# Designing a minibinder for a PduT-like protein

The target is a PduT-like ethanolamine utilization protein from Peptoniphilus.

Target sequence: MNKSFILIEFNQISKSYEILNNILLNYPVKIFLSKNICPGRILFILEGFDSDLISINIFCKDNHVNSDLVLNISKDIIKIINKNPSFKNFSSLFVLESKNSITAIKAADICNKYSNINLLKIQINLGLFGKGLFFAQGELSSTKQCSKLISKFFNENDIINTSIIERPTQELLKII

Starting binder: HDDEEAEFLEIEIAMIQEEARVLREVAEEYYRELKRAPGGNDPRSRRRRRVYARLAKELMELQEELRELKMELERLKQ

Structure prediction before any mutation:
């Protein structure tokens, strides 16, 4: 079952509560996720009606708040954030490192839609300056497709690096 | 090479079509609300007109981009 979300990221946690409260007072949206991320960043994922989310996105853009609409996203993408992976028997591992958490979430959604992969993990860590990590596995052609999708549809300034690891060892997989 | 480029154009077109579909549905909702209370000057009415204007502009831009991508895709498939 697919849902639509707005992702909002702030560099100032105190200001984020002021702005979020204003949004909640004016729109019947729900907080799907609230996550503190280092250094002094906070991510909110809100769900609601498309009309409310679009209006919130316009509000955010007008106030220079980093926001993105994520339309028709599988709830499975959101549910793997900071969760332990479930591995399948594939020959290749794809790893994306991004400058912000929103980019990692959007990258996972695009890769899941347009490549035959098994989603492993989206990681948002307090110690990574708000960076995001996305892990997936698949056959080599599928992980190469992920690399191509990222190169085509994402700004290179938002992507730190992508890696494809062929025949990852079981020891490596255990620490993901 | 041309097959790969066509594949990525198809993906890009699909992404823009979905965005345009959502924006169009929302713009129609705002238009209906604006027609019910034309000429209101309260803050809520002014905000609705501003949001509708932004949606209409963005839809025009998406439709132009979509047209250009569809033309490019057709060229590659010949």
């Amino acid at each position: 079952m697919n849902k639509s979300f707005i992702l909002i990221e702030f560099n100032q946690i105190s200001k984020s509560y002021e702005i979020l409260n204003n949004i909640l007072l004016n729109y019947p949206v729900k907080i799907f996720l609230s996550k503190n991320i280092c250094p002094g960043r906070i991510l909110f994922i809100l769900e609601g009606f498309d009309s409310d989310l679009i209006s919130i996105n316009i509000f955010c853009k007008d106030n220079h708040v980093n926001s993105d609409l994520v339309l028709n996203i599988s709830k499975d993408i959101i549910k793997i954030i900071n969760k332990n992976p479930s591995f399948k028997n594939f020959s290749s591992l794809f790893v994306l490192e991004s400058k912000n958490s929103i980019t990692a979430i959007k990258a996972a959604d695009i890769c899941n839609k347009y490549s035959n992969i098994n989603l492993l993990k989206i990681q948002i860590n307090l110690g990574l300056f708000g960076k995001g990590l996305f892990f997936a596995q698949g056959e080599l052609s599928s992980t190469k497709q992920c690399s191509k999708l990222i190169s085509k549809f994402f700004n290179e300034n938002d992507i730190i690096n992508t890696s494809i690891i062929e025949r990852p060892t079981q020891e490596l997989l255990k620490i993901i | 090479h041309d097959d790969e480029e066509a594949e990525f154009l198809e993906i890009e077109i699909a992404m823009i079509q979905e965005e345009a579909r959502v924006l169009r549905e929302v713009a129609e909702e705002y238009y209906r609300e604006l027609k019910r209370a034309p000429g209101g000057n309260d803050p809520r009415s002014r905000r609705r007109r501003r949001v509708y204007a932004r949606l209409a502009k963005e839809l025009m831009e998406l439709q132009e981009e979509l047209r250009e991508l569809k033309m490019e895709l057709e060229r590659l498939k010949q």

All structures here are computed rather than measured, so every effect on binding is a prediction.

## Round 1: Glu5Arg/Phe8Arg/Ile11Leu/Arg54Lys

The binder's Phe8 rests against target Lys148, Leu149, Lys152 and Phe153, Ile11 against Tyr114 and Phe153, and Glu5 grazes Lys152. Its Arg54 meets target Ile58 and forms a salt bridge with Asp62. What does Glu5Arg/Phe8Arg/Ile11Leu/Arg54Lys do?

It brings a large predicted loss, and the starting design remains the reference. The variant cannot be placed reliably. Arg8 may clash in charge with the target's lysines, though any of the swaps could contribute.

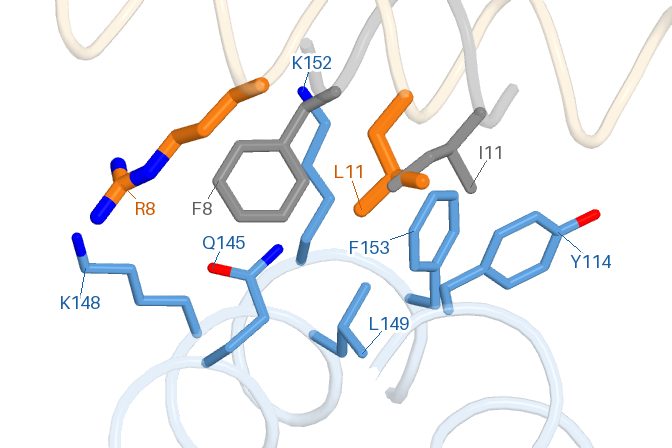
Phe8Arg and Ile11Leu near target Tyr114, Leu149 and Phe153, with old side chains gray, new ones orange and target residues blue. Here and below, any dashes link polar atoms that lie close in one sampled model; the discussion ignores those that don't recur across predictions.

## Round 2: Phe8Glu/Ala14Val/Arg47Ser/Arg54Tyr

Binder Ala14 brushes target Tyr114, and Arg47 brushes Tyr27 and Phe59. How does Phe8Glu/Ala14Val/Arg47Ser/Arg54Tyr fare, changing these along with the ring beside target Phe153 and the salt bridge to Asp62?

It comes out far behind in the prediction, with no dependable binding geometry. Either charge at position 8 has now accompanied a loss, which suggests the nonpolar ring matters, but Arg54 is also replaced both times.

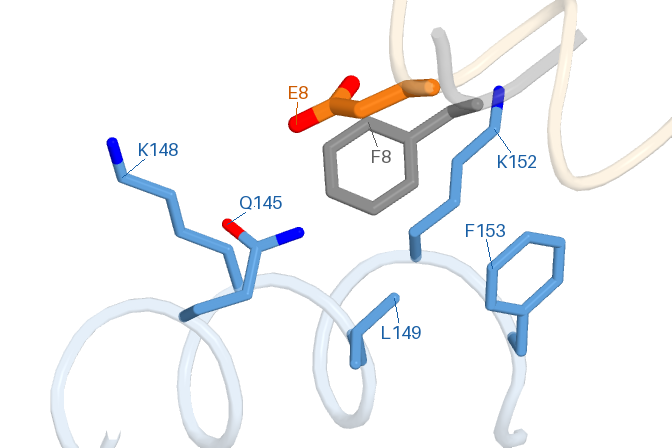
Phe8Glu beside target Lys148, Leu149, Lys152 and Phe153.

## Round 3: Glu4Ile/Glu12Asp

In the binder's first helix, Glu4 forms a salt bridge with target Lys148, and Glu12 lies against target Phe153. What follows from Glu4Ile/Glu12Asp?

The pair is predicted to destabilize the complex and is dropped. Its placement is uncertain, but isoleucine cannot form the salt bridge, and the shorter aspartate may not reach Phe153.

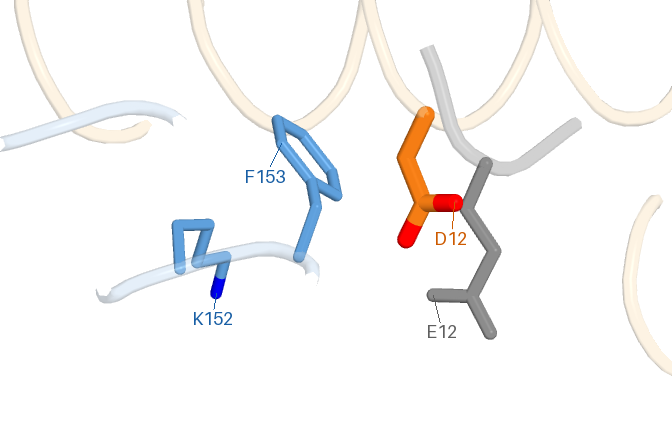
Glu12Asp near target Lys152 and Phe153.

## Round 4: Met15Val/Val22Asn

Binder Met15 lightly touches target Ile110 and Tyr114, while Val22 sits against Asp50 and Leu71. Where does Met15Val/Val22Asn land?

It is inferior by the score, so the reference stands. No clear docking emerges. Polar asparagine is probably a poor neighbor for Leu71, and valine lacks methionine's reach.

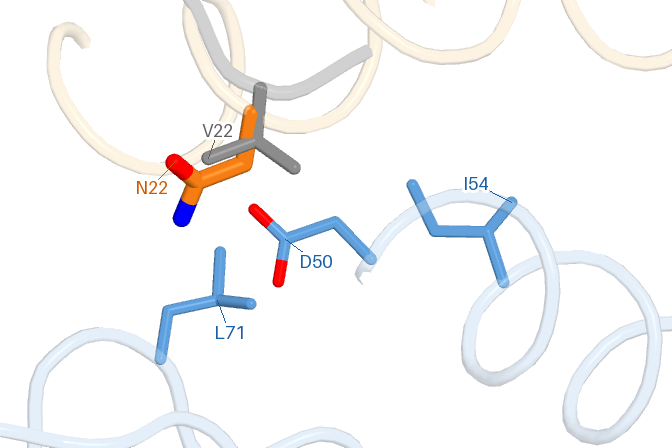
Val22Asn near target Asp50, Ile54 and Leu71, with the variant overlaid on the earlier design's pose.

## Round 5: Tyr30Phe/Arg50Tyr

Binder Tyr30 skims target Ser51 and Ser55, and Arg50, in the second helix, makes a salt bridge with target Asp62. What is the effect of Tyr30Phe/Arg50Tyr?

It is predicted to stabilize the complex and becomes the reference. Phe30 settles against Ser51, while Tyr50 lies on Ile58 and Asp62 and hydrogen-bonds to the latter. Elsewhere, binder Met15 presses on target Tyr114, Glu18 hydrogen-bonds to Asn72, and Arg47 to the Ser55 backbone. Tyrosine may help by pairing nonpolar contact with a polar bond, though neither swap is tested alone.

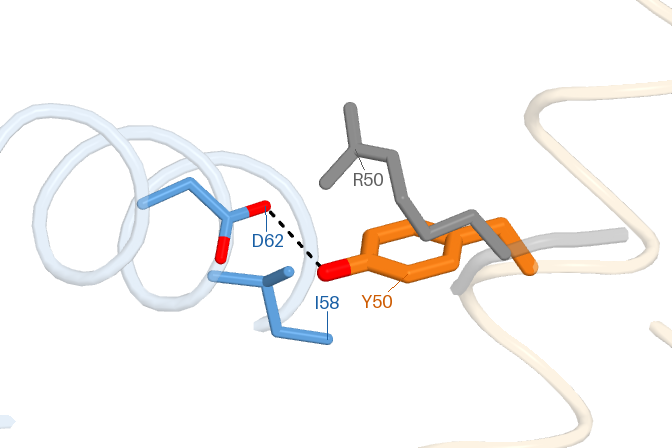
Arg50Tyr beside target Ile58 and Asp62.

## Round 6: Ile11Ala/Glu29Asn

Binder Ile11 nestles against target Tyr114 and Phe153, and Glu29 hydrogen-bonds to target Ser51. How does Ile11Ala/Glu29Asn compare?

The predicted loss is large, and neither swap is kept. The model finds no trustworthy arrangement. Alanine likely leaves a gap beside the target's aromatic rings, and asparagine may be too short for Ser51.

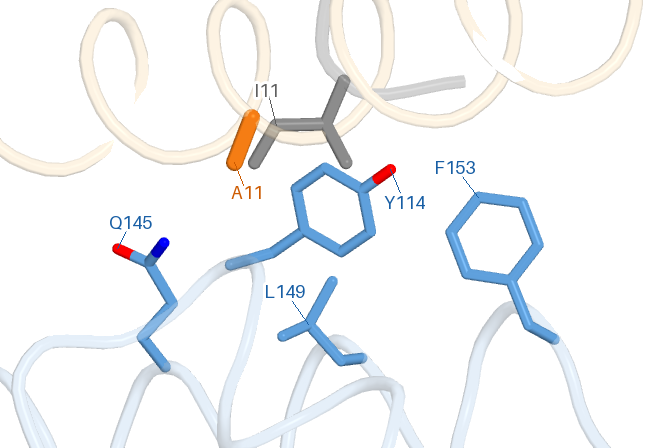
Ile11Ala near target Tyr114, Leu149 and Phe153.

## Round 7: Glu7Met/Glu19Trp

Binder Glu7 hydrogen-bonds to target Gln145, and Glu19 just reaches target Leu71. What comes of Glu7Met/Glu19Trp?

The prediction is about level, and the reference is unchanged. Trp19 covers Leu69 and Leu71, but Met7 only grazes Gln145. Binder Phe30 and Tyr50 also ease off target Ser51 and Ile58, so gains and losses may cancel.

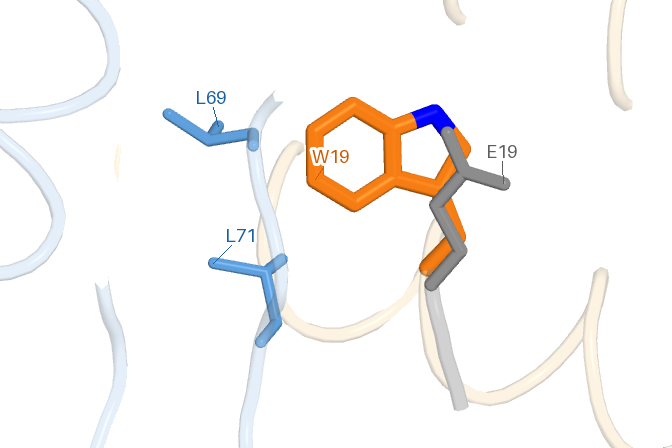
Glu19Trp beside target Leu69 and Leu71.

## Round 8: Glu4Leu/Glu12Asp/Val26Glu/Phe30Ile

Binder Val26 sits on target Asp50, Ser51 and Ile54, with Phe30 also on Ser51. Glu4 and Glu12 still meet target Lys148 and Phe153. What happens with Glu4Leu/Glu12Asp/Val26Glu/Phe30Ile?

It is far inferior by the score and is set aside, without a reliable pose. Glu26 would put a negative charge next to Asp50, a plausible penalty on top of changes resembling round 3.

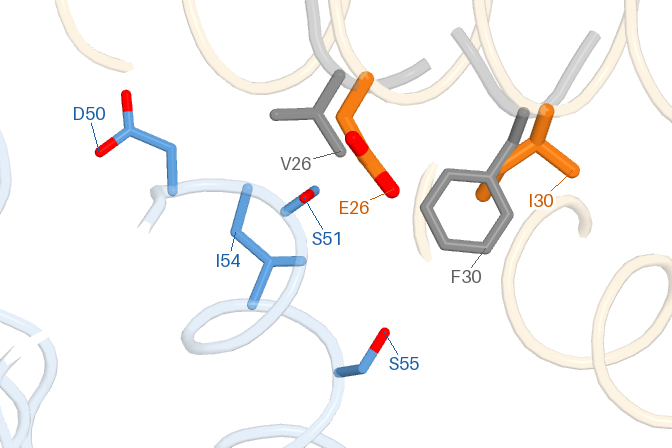
Val26Glu and Phe30Ile near target Asp50, Ser51, Ile54 and Ser55.

## Round 9: Ile11His/Glu18Thr/Val26Met/Tyr50Ile

Binder Ile11 contacts target Tyr114 and Phe153, and Val26 contacts Asp50, Ser51 and Ile54. Glu18 and Tyr50 hydrogen-bond to target Asn72 and Asp62, respectively. How does Ile11His/Glu18Thr/Val26Met/Tyr50Ile do?

It is predicted to destabilize the complex greatly, and the reference holds. With the docking unresolved, the causes are guesses: histidine adds polarity at a nonpolar site, methionine may crowd valine's space, and isoleucine cannot hydrogen-bond to Asp62.

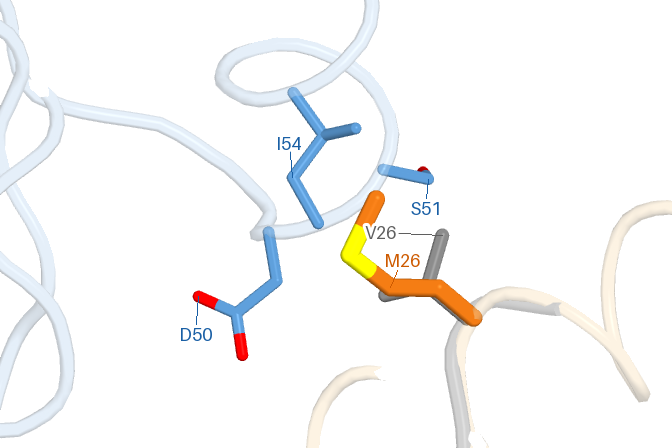
Val26Met near target Asp50, Ser51 and Ile54, with the variant superimposed on the earlier design's pose.

## Round 10: Met15Leu/Arg21Val/Tyr50Leu/Val51Phe

Binder Met15 leans on target Ile110 and Tyr114, and Arg21 grazes Asn72. Tyr50 and Val51 both touch target Ile58, with Tyr50 also bonded to Asp62. What does Met15Leu/Arg21Val/Tyr50Leu/Val51Phe bring?

It falls far behind in the prediction and is discarded. No convincing complex forms in the model. Position 50 again loses its polar tip, Phe51 may be too bulky, and branched leucine may fit less well than flexible methionine.

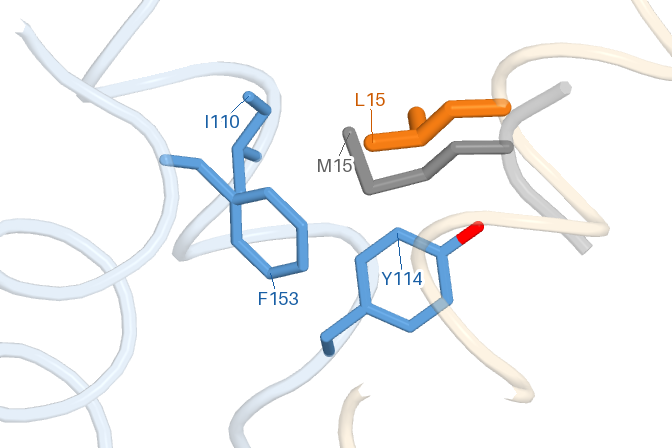
Met15Leu near target Ile110, Tyr114 and Phe153.

## Round 11: Ile16Val/Leu23Tyr/Val51Leu/Glu58Leu

Binder Leu23 touches target Ile54 and Val51 touches target Ile58, whereas the binder's Ile16 and Glu58 have no lasting contact. What is the result of Ile16Val/Leu23Tyr/Val51Leu/Glu58Leu?

It yields a predicted gain, and all four swaps enter the reference. Tyr23 spans target Ile54 and Leu69, Leu51 reaches Ser55 as well as Ile58, and Val16 and Leu58 still make no steady contact. Binder Glu19 settles onto Leu71, while Arg47 loses its bond to Ser55, Tyr50 leaves Ile58 and Leu55 loosens from Ile54. Broader coverage by Tyr23 and Leu51 is a plausible, unisolated cause.

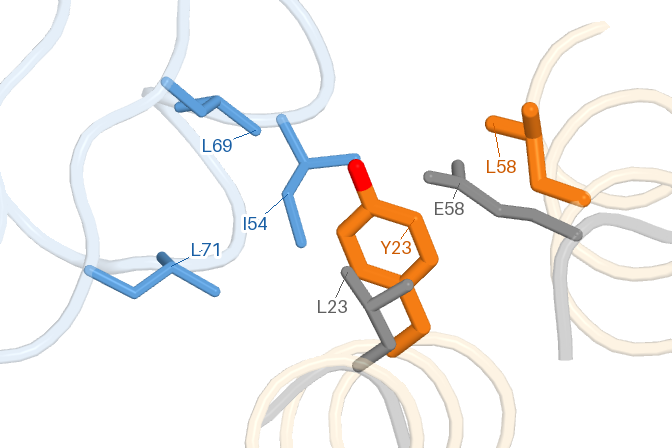
Leu23Tyr and Glu58Leu, shown with target Ile54, Leu69 and Leu71.

## Round 12: Phe8Val/Glu18Lys

Binder Phe8 still lies against target Lys148, Leu149, Lys152 and Phe153, while Glu18 now only brushes Asn72. How does Phe8Val/Glu18Lys turn out?

It is inferior by the score and is not adopted. Val8 keeps Lys152 and Phe153 but misses Lys148 and Leu149, and Lys18 has no stable partner. Binder Glu12 gains a salt bridge to Lys152, apparently without compensating. Position 8 seems to need size as well as nonpolar character.

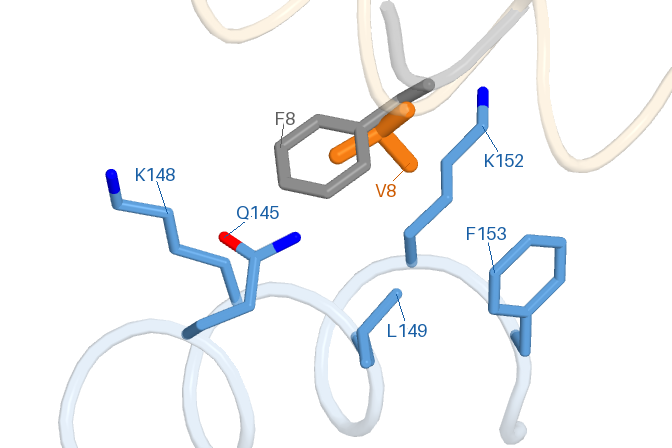
Phe8Val beside target Lys148, Leu149, Lys152 and Phe153.

## Round 13: Glu7Tyr/Phe30Tyr

Binder Glu7 now makes only glancing contact with target Gln145, and Phe30 rests on target Ser51. What does Glu7Tyr/Phe30Tyr change?

The score hardly moves, so the reference stays. Tyr7 hydrogen-bonds to Gln145, and Tyr30 to Ser55 and the backbone at Ser51 and Ser55. These bonds may merely replace ones the same groups would make with water.

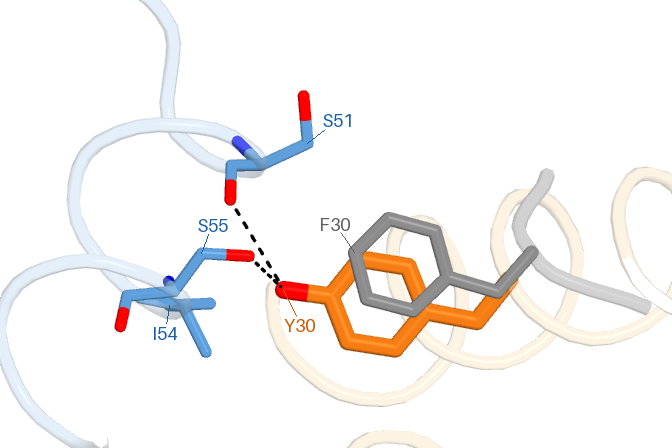
Phe30Tyr near target Ser51, Ile54 and Ser55.

## Round 14: Val22Ile/Leu55Ile

Binder Val22 contacts target Asp50 and Leu71, and Leu55 is at the edge of target Ile54. What about Val22Ile/Leu55Ile?

It comes out far ahead in the prediction and becomes the reference. Ile22 keeps the same partners, and Ile55 sits firmly on Ile54. Binder Glu19, Tyr23 and Phe30 lose their hold on target Leu71, Leu69 and Ser51, respectively. A snugger nonpolar fit is plausible, but the contacts do not explain so large a gain.

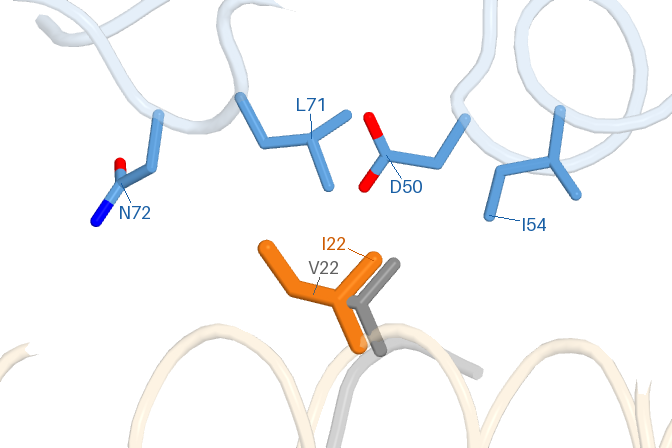
Val22Ile beside target Asp50, Ile54, Leu71 and Asn72.

## Round 15: Ile11Val/Ala14Met

Binder Ile11 lies against target Tyr114 and Phe153, and Ala14 skims Tyr114. Where does Ile11Val/Ala14Met leave things?

The prediction is essentially a tie, and the swaps are not carried forward. Val11 retains both partners, and Met14 rests on Tyr114. Valine may preserve enough of isoleucine's shape, or methionine may make up for the lost bulk.

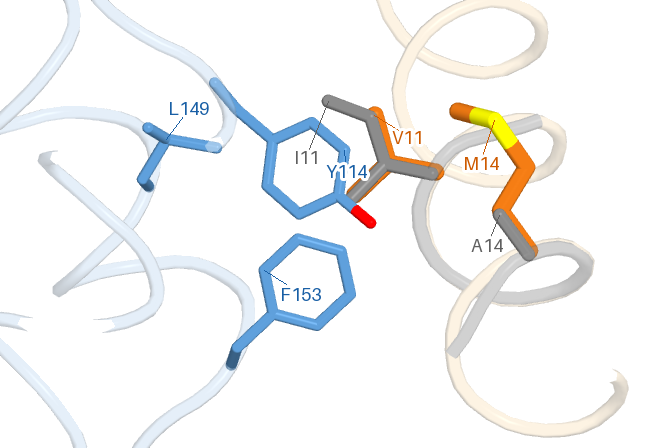
Ile11Val and Ala14Met near target Tyr114, Leu149 and Phe153.

## The resulting design

The best design is that of round 14, carrying Ile16Val/Val22Ile/Leu23Tyr/Tyr30Phe/Arg50Tyr/Val51Leu/Leu55Ile/Glu58Leu. It is far superior to the start by the score, with a confidently modeled interface.

Final binder: HDDEEAEFLEIEIAMVQEEARIYREVAEEFYRELKRAPGGNDPRSRRRRYLYARIAKLLMELQEELRELKMELERLKQ

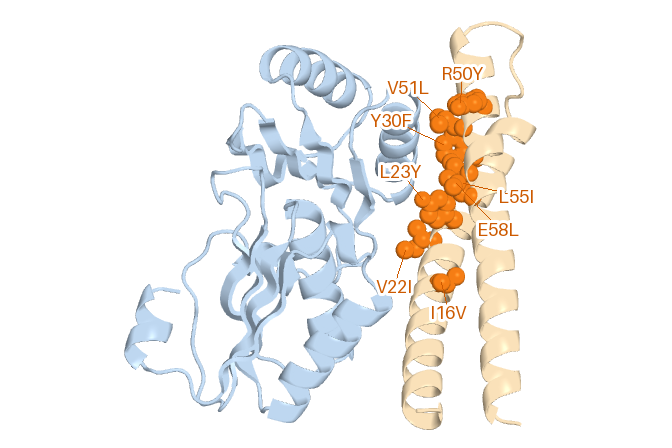
The whole final complex, with the target pale blue, the binder pale orange and side chains that differ from the start as orange spheres.

## What does this target want from a binder?

Around target Phe153, Tyr114 and Ile110, the predictions favor a large ring at binder position 8, isoleucine or perhaps valine at 11, and methionine at 15. Flanking these, binder Glu4 pairs with target Lys148, and Glu12 lies on Phe153.

Around target Ile54, Ile58 and Leu71, they favor closely fitted, largely nonpolar side chains: the binder's Ile22, Tyr23, Val26, Leu51 and Ile55. Target Asp62 suits hydrogen-bond donors and positive charge, supplied by binder Tyr50, Arg47 and Arg54, while target Asn72 bonds with binder Glu18.

The predictions disfavor charged or small residues at binder position 8, alanine, histidine or leucine at 11, aspartate at 12, valine or leucine at 15, asparagine at 22, glutamate or methionine at 26, and aliphatic residues at 4 or 50. Each was tried alongside other swaps, so these cautions are inferences. Added contacts at positions 7, 14, 19 and 30 bring no net predicted gain in rounds 7, 13 and 15, which suggests that fit at the central nonpolar sites matters more than reaching extra target residues.